Scientist: The starting design is a 69-residue minibinder against TsaE, a tRNA threonylcarbamoyladenosine biosynthesis protein from Legionellaceae.

The target sequence: MIHSENDKILNYDLPDEKSSVYFAQQLALCLFAPLIITFHGEIGAGKTTIIRAMLRSLGVESAIKSPTFSLVESYQCRVMDVHHFDLYRIHSEDELDYLGFRDYFTPQSICCIEWAEHAGKSLPAVDIRFKLSIKGAGRELHGTASSVAGKRILACLAGEQ

The starting binder: QSAEQREIDEILRPLKRAALPIIRRREARREAGEGGGSAEERRDRDEELILYVLIQMLQRRIAEIEAQQ

Structure prediction before any mutation:
């Protein structure tokens, strides 16, 4: 269930995995490049589940690889590139510089970043932050936009309620 | 929100309404273990792609208008 209070905020109740997949499908439909999206929440909160479902909805048919060890997995989706980062293992901005982190932020790219707090000052201006919290047997998703593009995405997500 | 933005949103709404059932139908086929080669799946894939492109263009246009404010 989608609950939006204005263009900058989105609240979504995700009682089961199917609702998380449905949210990811709607997100995928609304995306356009360039975007930087961060996903926040405890280990096991469902961040990766949403990102994987989003990639499936964007047409990735092959096995979707976890970026936990590789730090990034990239996909060419229609006319854009989608980069899935997991920065859990990053301990310094120097590690990010060595990996060329900033080179992924191009006009054709959507970057979905887990554990973005580990990027420190290397993180450019984020368009949307999603936070997942455990709520009973399900999850609660809170989205905040911090750019014109981010607000447009949240408005698109809210428009079918 | 400008009059142009409202007009674009009015076009966007039915495009999203057309796209979501297609997305759900395709996901249901994947969950059922169906391959991607059926005529039905190919038509859904092509239609979804067209709708996605139109939605993306409209989304970009609204964002451009908002950035000019």
């Amino acid at each position: 269930m989608i609950h939006s209070e204005n263009d900058k905020i989105l609240n979504y109740d995700l009682p089961d995995e199917k609702s998380s997949v449905y949210f990811a499908q709607q997100l995928a439909l609304c995306l356009f490049a360039p975007l930087i999206i961060t996903f926040h929440g405890e280990i096991g909160a469902g961040k990766t589940t949403i990102i994987r479902a989003m990639l499936r909805s964007l047409g990735v048919e092959s096995a979707i690889k976890s970026p936990t060890f590789s730090l990034v997995e990239s996909y060419q989706c229609r006319v854009m590139d989608v980069h899935h980062f997991d920065l859990y293992r990053i301990h310094s901005e120097d590690e990010l510089d060595y990996l060329g982190f900033r080179d992924y932020f191009t006009p054709q790219s959507i970057c979905c970043i887990e554990w973005a707090e580990h990027a420190g000052k290397s993180l450019p201006a984020v368009d949307i932050r999603f936070k997942l919290s455990i709520k009973g047997a399900g999850r609660e998703l809170h989205g905040t936009a911090s750019s014109v593009a981010g607000k447009r995405i949240l408005a698109c997500l809210a428009g079918e309620q | 929100q400008s009059a142009e933005q409202r007009e674009i949103d009015e076009i966007l709404r039915p495009l999203k309404r057309a796209a979501l059932p297609i997305i759900r139908r395709r996901e249901a086929r994947r969950e059922a273990g169906e391959g991607g080669g059926s005529a039905e799946e190919r038509r859904d894939r092509d239609e979804e792609l067209i709708l996605y492109v139109l939605i993306q263009m409209l989304q970009r246009r609204i964002a451009e208008i908002e950035a000019q404010q």

How does the binder sit?

Colleague: Two of its helices lie against the target. Binder Ala19, Leu20, Ile23, Tyr52 and Ile55 gather around target Leu29, while binder Gln56, Gln59 and Arg60 meet target Phe32. Salt bridges join binder Asp9 to target Arg152 and binder Glu48 to target Arg78. All structures and binding outcomes here are computed, not measured.

Scientist: The first round is p.Arg24Gln, replacing a first-helix arginine that rests on target Tyr22 and hydrogen-bonds to it. Is the variant predicted to bind less or more avidly?

Colleague: More avidly, so it becomes the working design. Glutamine lies against target Gln25 and hydrogen-bonds there, while binder Leu20 picks up target Tyr22 and Gln25. A shorter, neutral side chain may let the helices fit together better.

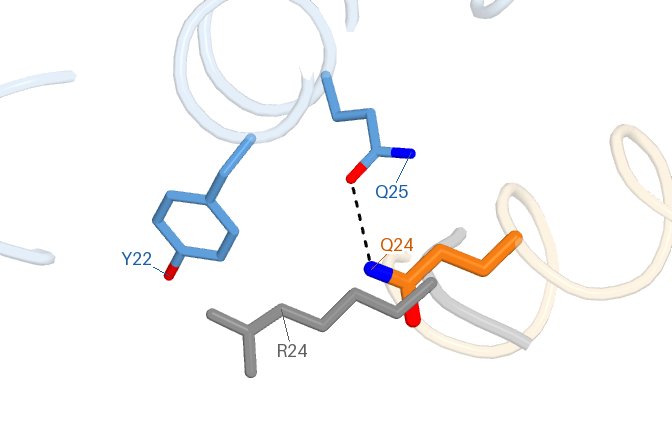
The p.Arg24Gln site with target Tyr22 and Gln25, showing the old side chain in gray, the new in orange and target residues in blue. Dashes in these pictures mark polar contacts in a single prediction; a bond that most other predictions lack is treated as absent in the text.

Scientist: In the second helix, binder Ile62 leans on target Arg152. What's the predicted effect of p.Ile62Trp?

Colleague: Neutral, so isoleucine stays. Tryptophan meets the same arginine, and its larger ring apparently adds little.

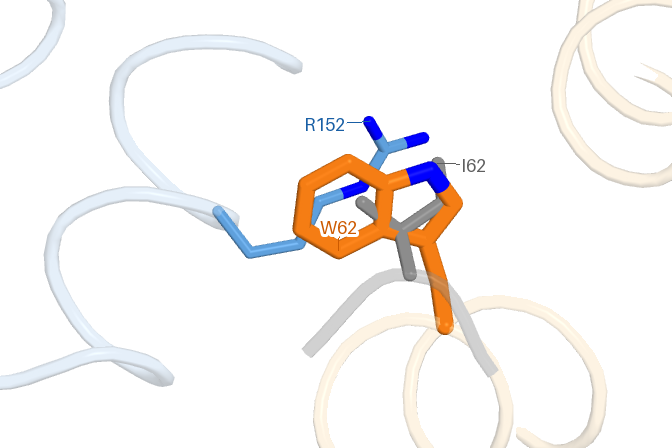
The p.Ile62Trp site with target Arg152.

Scientist: Would p.Glu48Leu, which removes the second helix's salt bridge to target Arg78, compromise the hold?

Colleague: Unlikely; the hold is predicted to tighten, and the mutation is kept. Leucine only grazes target Ser57, while binder Lys16 gains contact with target Leu29 and binder Arg26 pairs with target Glu61. Leucine's own contact hardly explains the gain, but a nonpolar, helix-friendly residue may suit this spot.

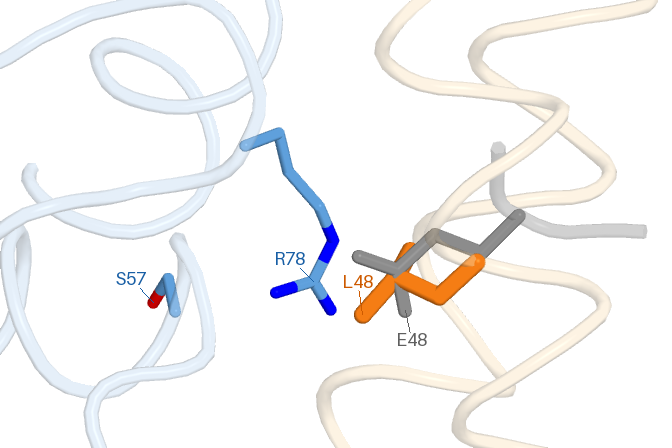
The p.Glu48Leu site with target Ser57 and Arg78.

Scientist: Binder Leu20 nestles against target Tyr22 and Leu29. I'm curious whether p.Leu20His leaves the target more firmly bound.

Colleague: No, far less firmly in the prediction, so leucine stays. Histidine keeps target Tyr22 but loses Leu29. A polar ring is probably a poor partner for that hydrophobic side chain.

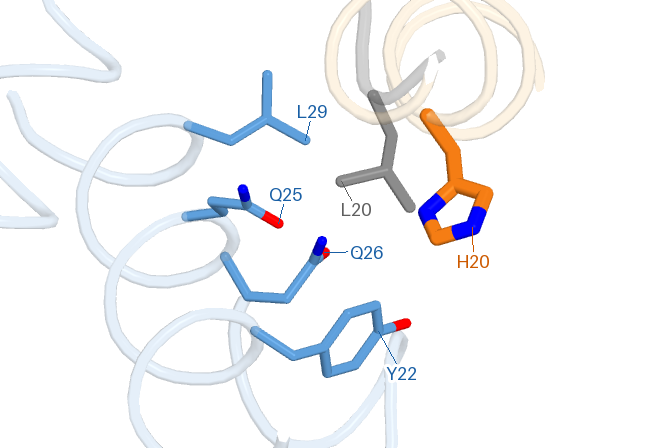
The p.Leu20His site with target Tyr22, Gln25, Gln26 and Leu29.

Scientist: Binder Gln56 lies against target Phe32. How would binding shift with p.Gln56Leu?

Colleague: It is expected to weaken, so glutamine remains. Leucine touches target Phe32 and Val79, but binder Lys16 loses its hydrogen bond to the backbone of target Cys156, and binder Gln59 comes off target Arg152. The added hydrophobic contact may cost some fit elsewhere.

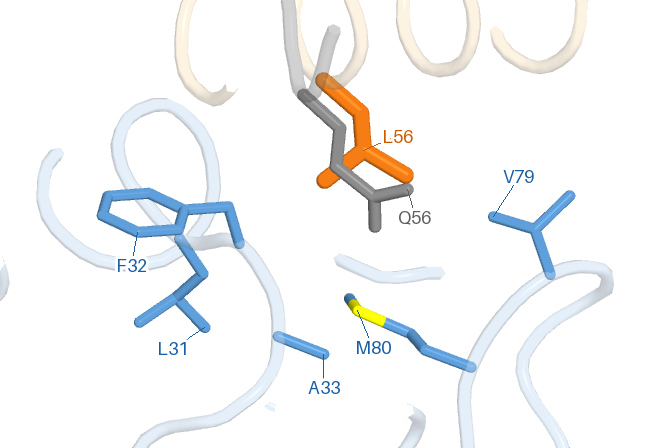
The p.Gln56Leu site with target Phe32, Val79 and Met80.

Scientist: Binder Ile23 contacts target Gln25, Leu29 and Ser57. Is p.Ile23Leu an improvement?

Colleague: No; predicted binding is neither better nor worse, and isoleucine stays. Leucine keeps those partners and adds a hydrogen bond from its backbone to target Gln25. Either isomer seems to fill the space.

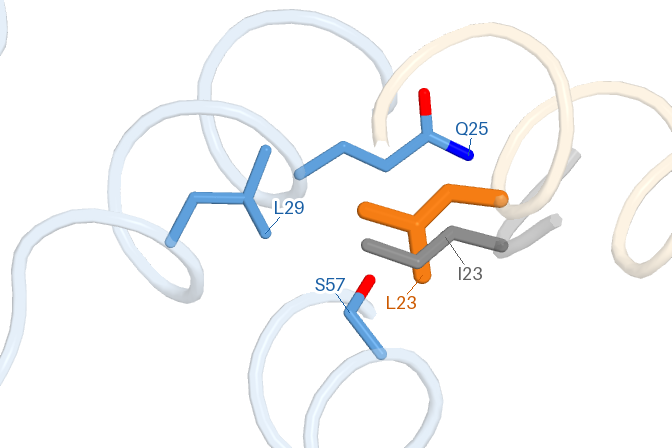
The p.Ile23Leu site with target Gln25, Leu29 and Ser57.

Scientist: Near the binder's C-terminus, Ala67 just brushes target Val148. Does the p.Ala67Gly variant bind less or more avidly?

Colleague: Equally avidly, by prediction, so the working design stands. Glycine skims the same valine, suggesting that the methyl group contributes little.

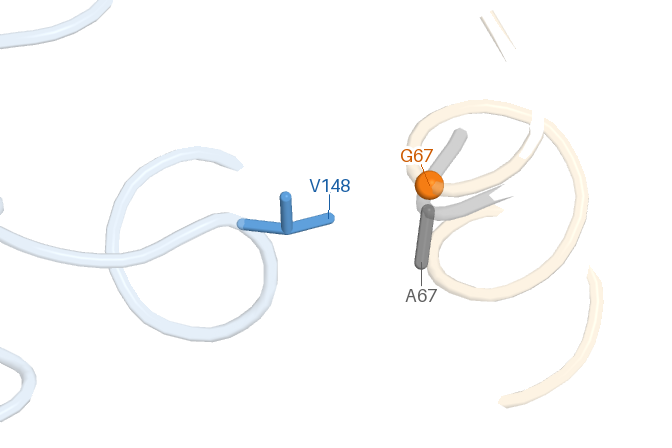
The p.Ala67Gly site with target Val148.

Scientist: Binder Leu48 has only a glancing contact with target Ser57. What's the effect of p.Leu48Asn?

Colleague: Strongly negative in the prediction, so leucine stays. The variant cannot be placed reliably on the target, leaving no contacts to interpret. Asparagine favors helices less than leucine or glutamate does, so it may unsettle the second helix.

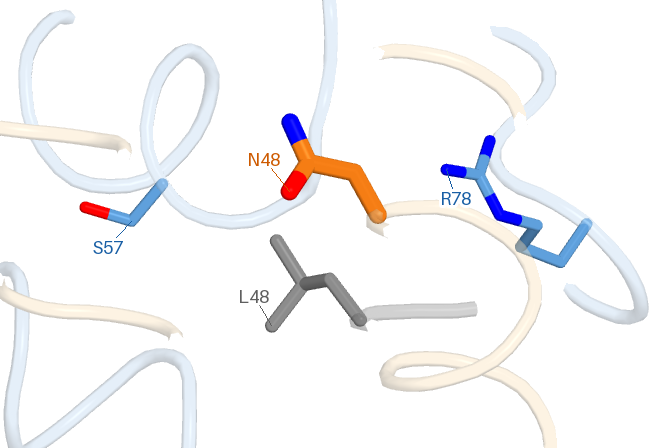
The p.Leu48Asn variant laid onto the earlier design's pose, with target Ser57 and Arg78.

Scientist: Binder Tyr52 now touches target Leu29, Ser57 and Leu58, and hydrogen-bonds to that serine's backbone. Would p.Tyr52Leu compromise the hold?

Colleague: Unlikely; the modelled hold tightens, and this mutation carries forward. Leucine keeps just target Leu58, while binder Glu27, Arg45 and Val53 gain contact with target Val21, Glu61 and Arg78, respectively. Some first-helix contacts go, but a smaller hydrophobic residue may let the binder seat better overall.

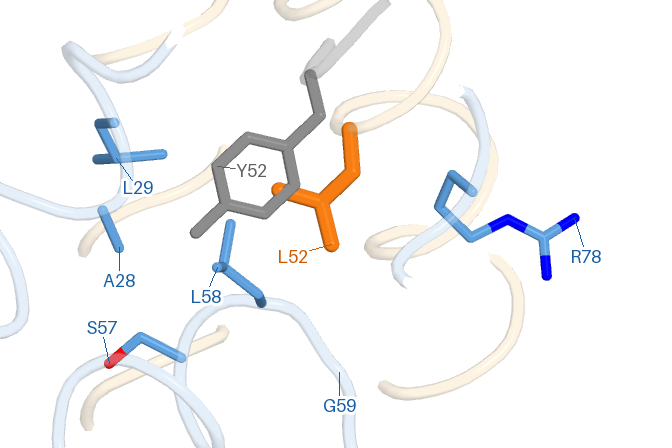
The p.Tyr52Leu site with target Leu29, Ser57 and Leu58.

Scientist: In the first helix, binder Ala19 scarcely reaches target Leu29. Does p.Ala19Met leave the target more firmly bound?

Colleague: No, much less firmly as computed, so alanine remains. Methionine does settle against target Leu29, but binder Lys16 loses that contact, and binder Gln59 loses both its hydrogen bond to that leucine's backbone and its contact with target Cys30. The longer side chain probably crowds its neighbors.

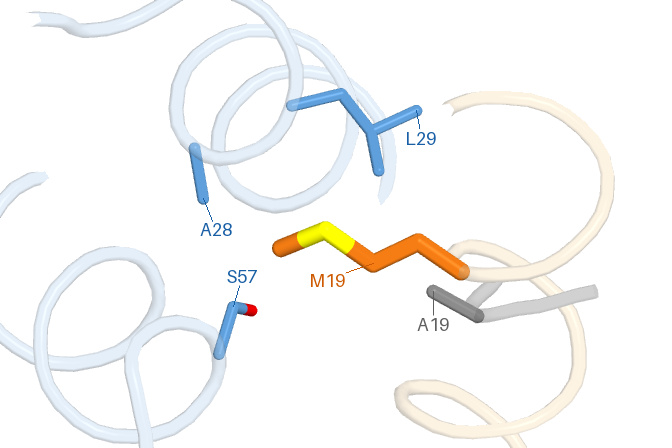
The p.Ala19Met site with target Ala28, Leu29 and Ser57.

Scientist: Binder Glu27 touches target Val21 and forms a salt bridge with target Arg56. How would binding shift with p.Glu27Asp?

Colleague: No shift is predicted, and glutamate stays. The shorter aspartate trades those contacts for a hydrogen bond to target Gln25, apparently an even exchange.

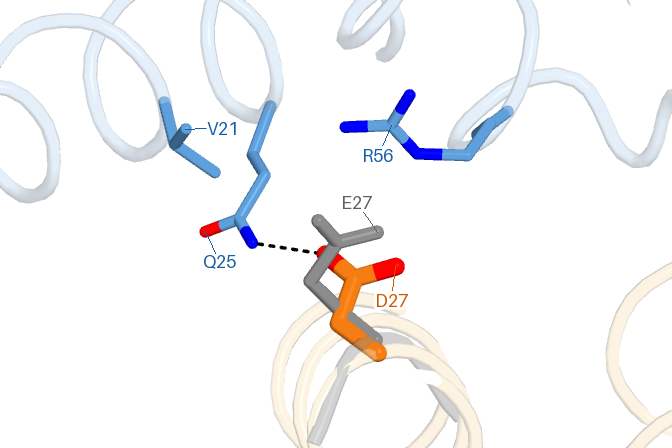
The p.Glu27Asp site with target Val21, Gln25 and Arg56.

Scientist: Binder Arg26 has a salt bridge to target Glu61. Does p.Arg26Met improve binding?

Colleague: No, computed binding is about level, so arginine stays. Methionine finds no lasting partner on the target, which suggests that the bridge is dispensable, as charge pairs exposed to water often are.

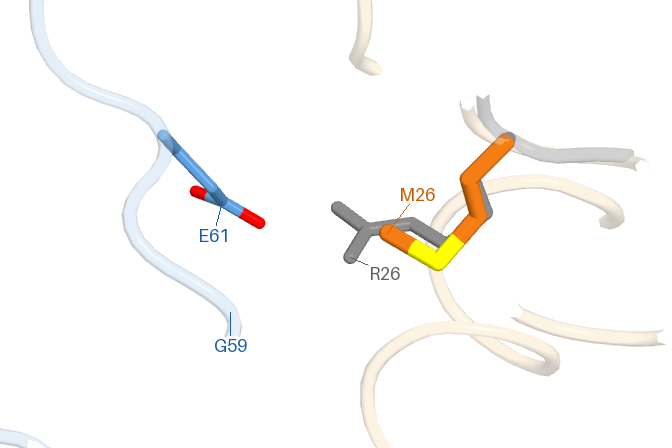
The p.Arg26Met site with target Gly59 and Glu61.

Scientist: Binder Arg30 lies against target Arg56, bringing positive charges together. Does the p.Arg30Trp variant bind less or more avidly?

Colleague: About equally in the prediction, so it isn't adopted. Tryptophan rests on the same arginine without the repulsion, so that repulsion may cost little.

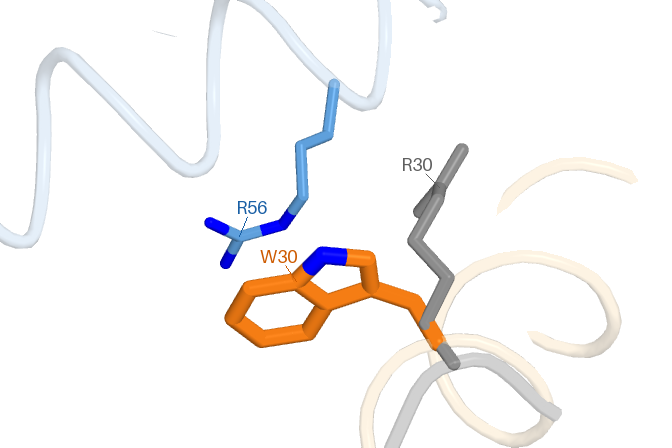
The p.Arg30Trp site with target Arg56.

Scientist: This round repeats p.Ile62Trp, now in a binder carrying Leu48 and Leu52. The isoleucine still touches target Arg152. What's the effect?

Colleague: Neutral again, by prediction, and isoleucine remains. Tryptophan keeps that contact, but binder Glu66 comes off the arginine and binder Gln59 loses target Leu29 and Cys30. Those losses may offset anything the ring offers.

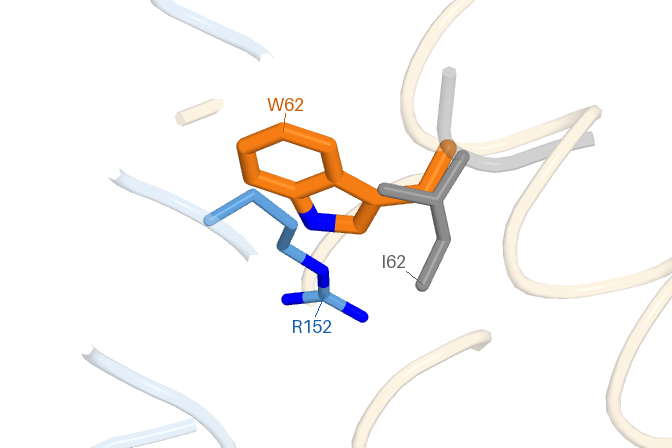
The p.Ile62Trp site beside target Arg152.

Scientist: Binder Gln56 now sits against target Val79 and Met80, hydrogen-bonding to the valine's backbone. Would p.Gln56Arg compromise the hold?

Colleague: Yes, severely, according to the prediction, so glutamine stays. The new arginine touches the same residues but bonds to the backbone of target Cys77 instead. The contacts alone don't explain so large a drop. With leucine also faring worse, the site seems to prefer a neutral, polar side chain.

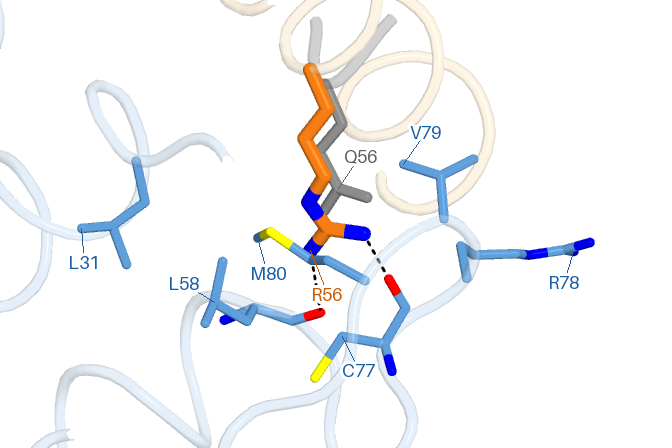
The p.Gln56Arg site with target Cys77, Val79 and Met80.

Scientist: Back at binder Ile62, against target Arg152, does p.Ile62Leu leave the target more firmly bound?

Colleague: No, just as firmly as modelled, so nothing changes. Leucine meets that arginine as isoleucine and tryptophan do, suggesting a contact that cares little about shape.

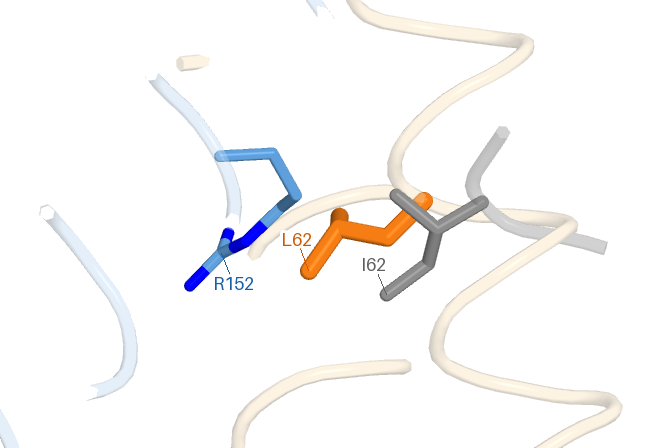
The p.Ile62Leu site with target Arg152.

Scientist: Binder Leu52 rests on target Leu58. How would binding shift with p.Leu52Ala?

Colleague: It is predicted to weaken, so leucine is retained. Alanine makes no consistent target contact, although binder Arg60 gains a hydrogen bond to the backbone of target Ala33. Size seems to matter here: alanine is probably too short and tyrosine too bulky.

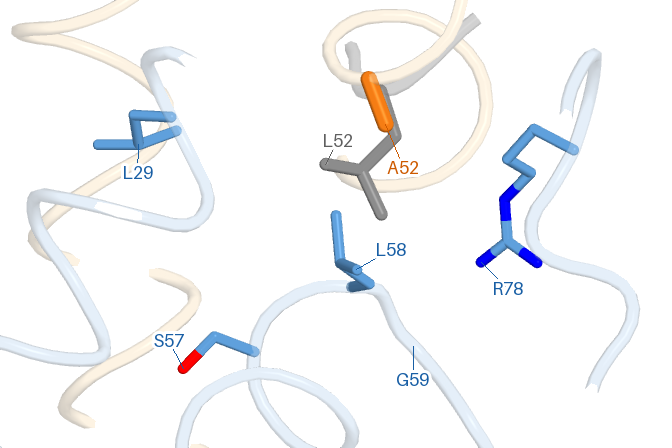
The p.Leu52Ala site with target Leu29, Ser57 and Leu58.

Scientist: Binder Gln59 hydrogen-bonds to the backbone of target Leu29 and touches target Cys30 and Phe32. Is p.Gln59Trp an improvement?

Colleague: No; predicted binding is much the same, and glutamine stays. Tryptophan preserves those interactions, presumably donating the bond through its ring nitrogen, and also reaches target Arg152 and Cys156. The broader contact brings no evident benefit.

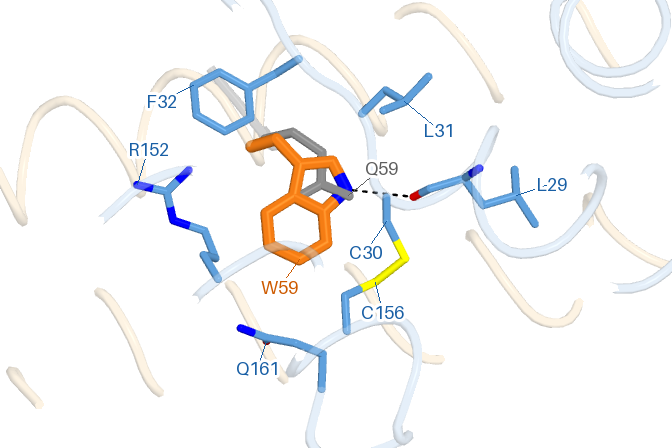
The p.Gln59Trp site with target Leu29, Cys30, Phe32, Arg152 and Cys156.

Scientist: Early in the first helix, binder Asp9 no longer has a stable target partner. Does the p.Asp9Leu variant bind less or more avidly?

Colleague: More avidly in the prediction, and it becomes the working design. Leucine lightly brushes target Arg152 and Gln161, and the backbone of binder Leu49 gains a hydrogen bond to target Arg78. Such small changes leave the cause uncertain, though leucine may stabilize the helix better than aspartate.

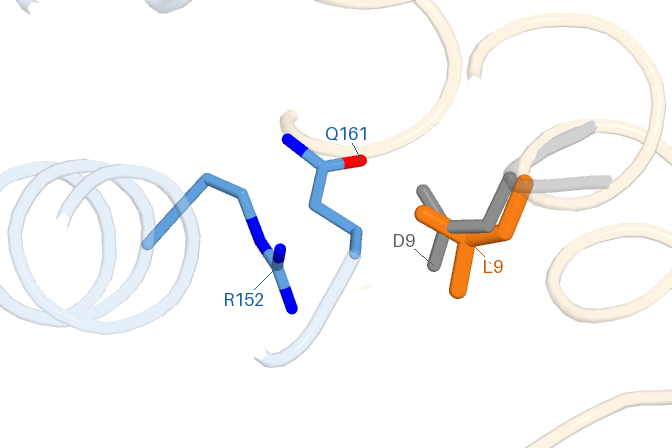
The p.Asp9Leu site with target Arg152 and Gln161.

Scientist: Which design ranks best overall?

Colleague: The one combining p.Asp9Leu, p.Arg24Gln, p.Glu48Leu and p.Tyr52Leu. Its predicted binding is far better than the starting design's, and its interface is modelled with confidence.

Its sequence: QSAEQREILEILRPLKRAALPIIQRREARREAGEGGGSAEERRDRDELLILLVLIQMLQRRIAEIEAQQ

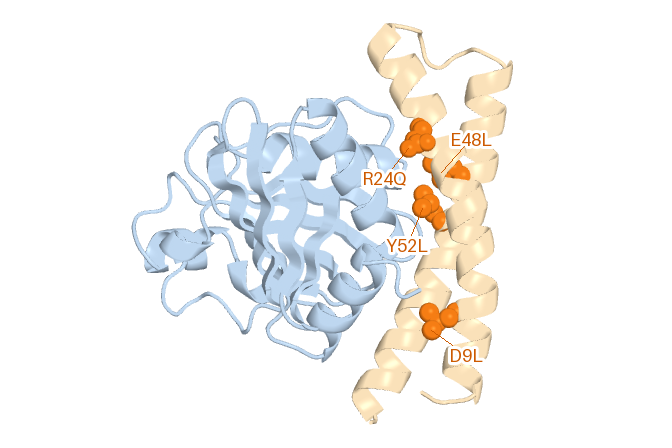
The whole final complex, with the target in pale blue, the binder in pale orange and side chains that differ from the start as orange spheres.

Scientist: What does this target want from a binder?

Colleague: The predictions favor a closely fitted hydrophobic center, with binder Leu20, Ile23 and Ile55 around target Leu29 and a medium-sized Leu52 against target Leu58. Binder position 23 accepts leucine too, while position 19 does better small. Around that center they favor neutral hydrogen bonders: binder Gln24 facing target Gln25, and binder Gln56 reaching the backbone of target Cys77 and Val79. Binder position 59 can bond to the backbone of target Leu29 as either glutamine or tryptophan. Leucine is preferred at binder positions 9 and 48 despite little direct contact, perhaps for helix stability.

The predictions argue most strongly against methionine at binder position 19, histidine at 20, asparagine at 48 and arginine at 56, and also against alanine at 52 and leucine at 56. Binder positions 26, 27, 30, 62 and 67 tolerate the mutations tried. Overall, a side chain's size and polarity appear to matter more to predicted binding than added bulk or any one salt bridge tested.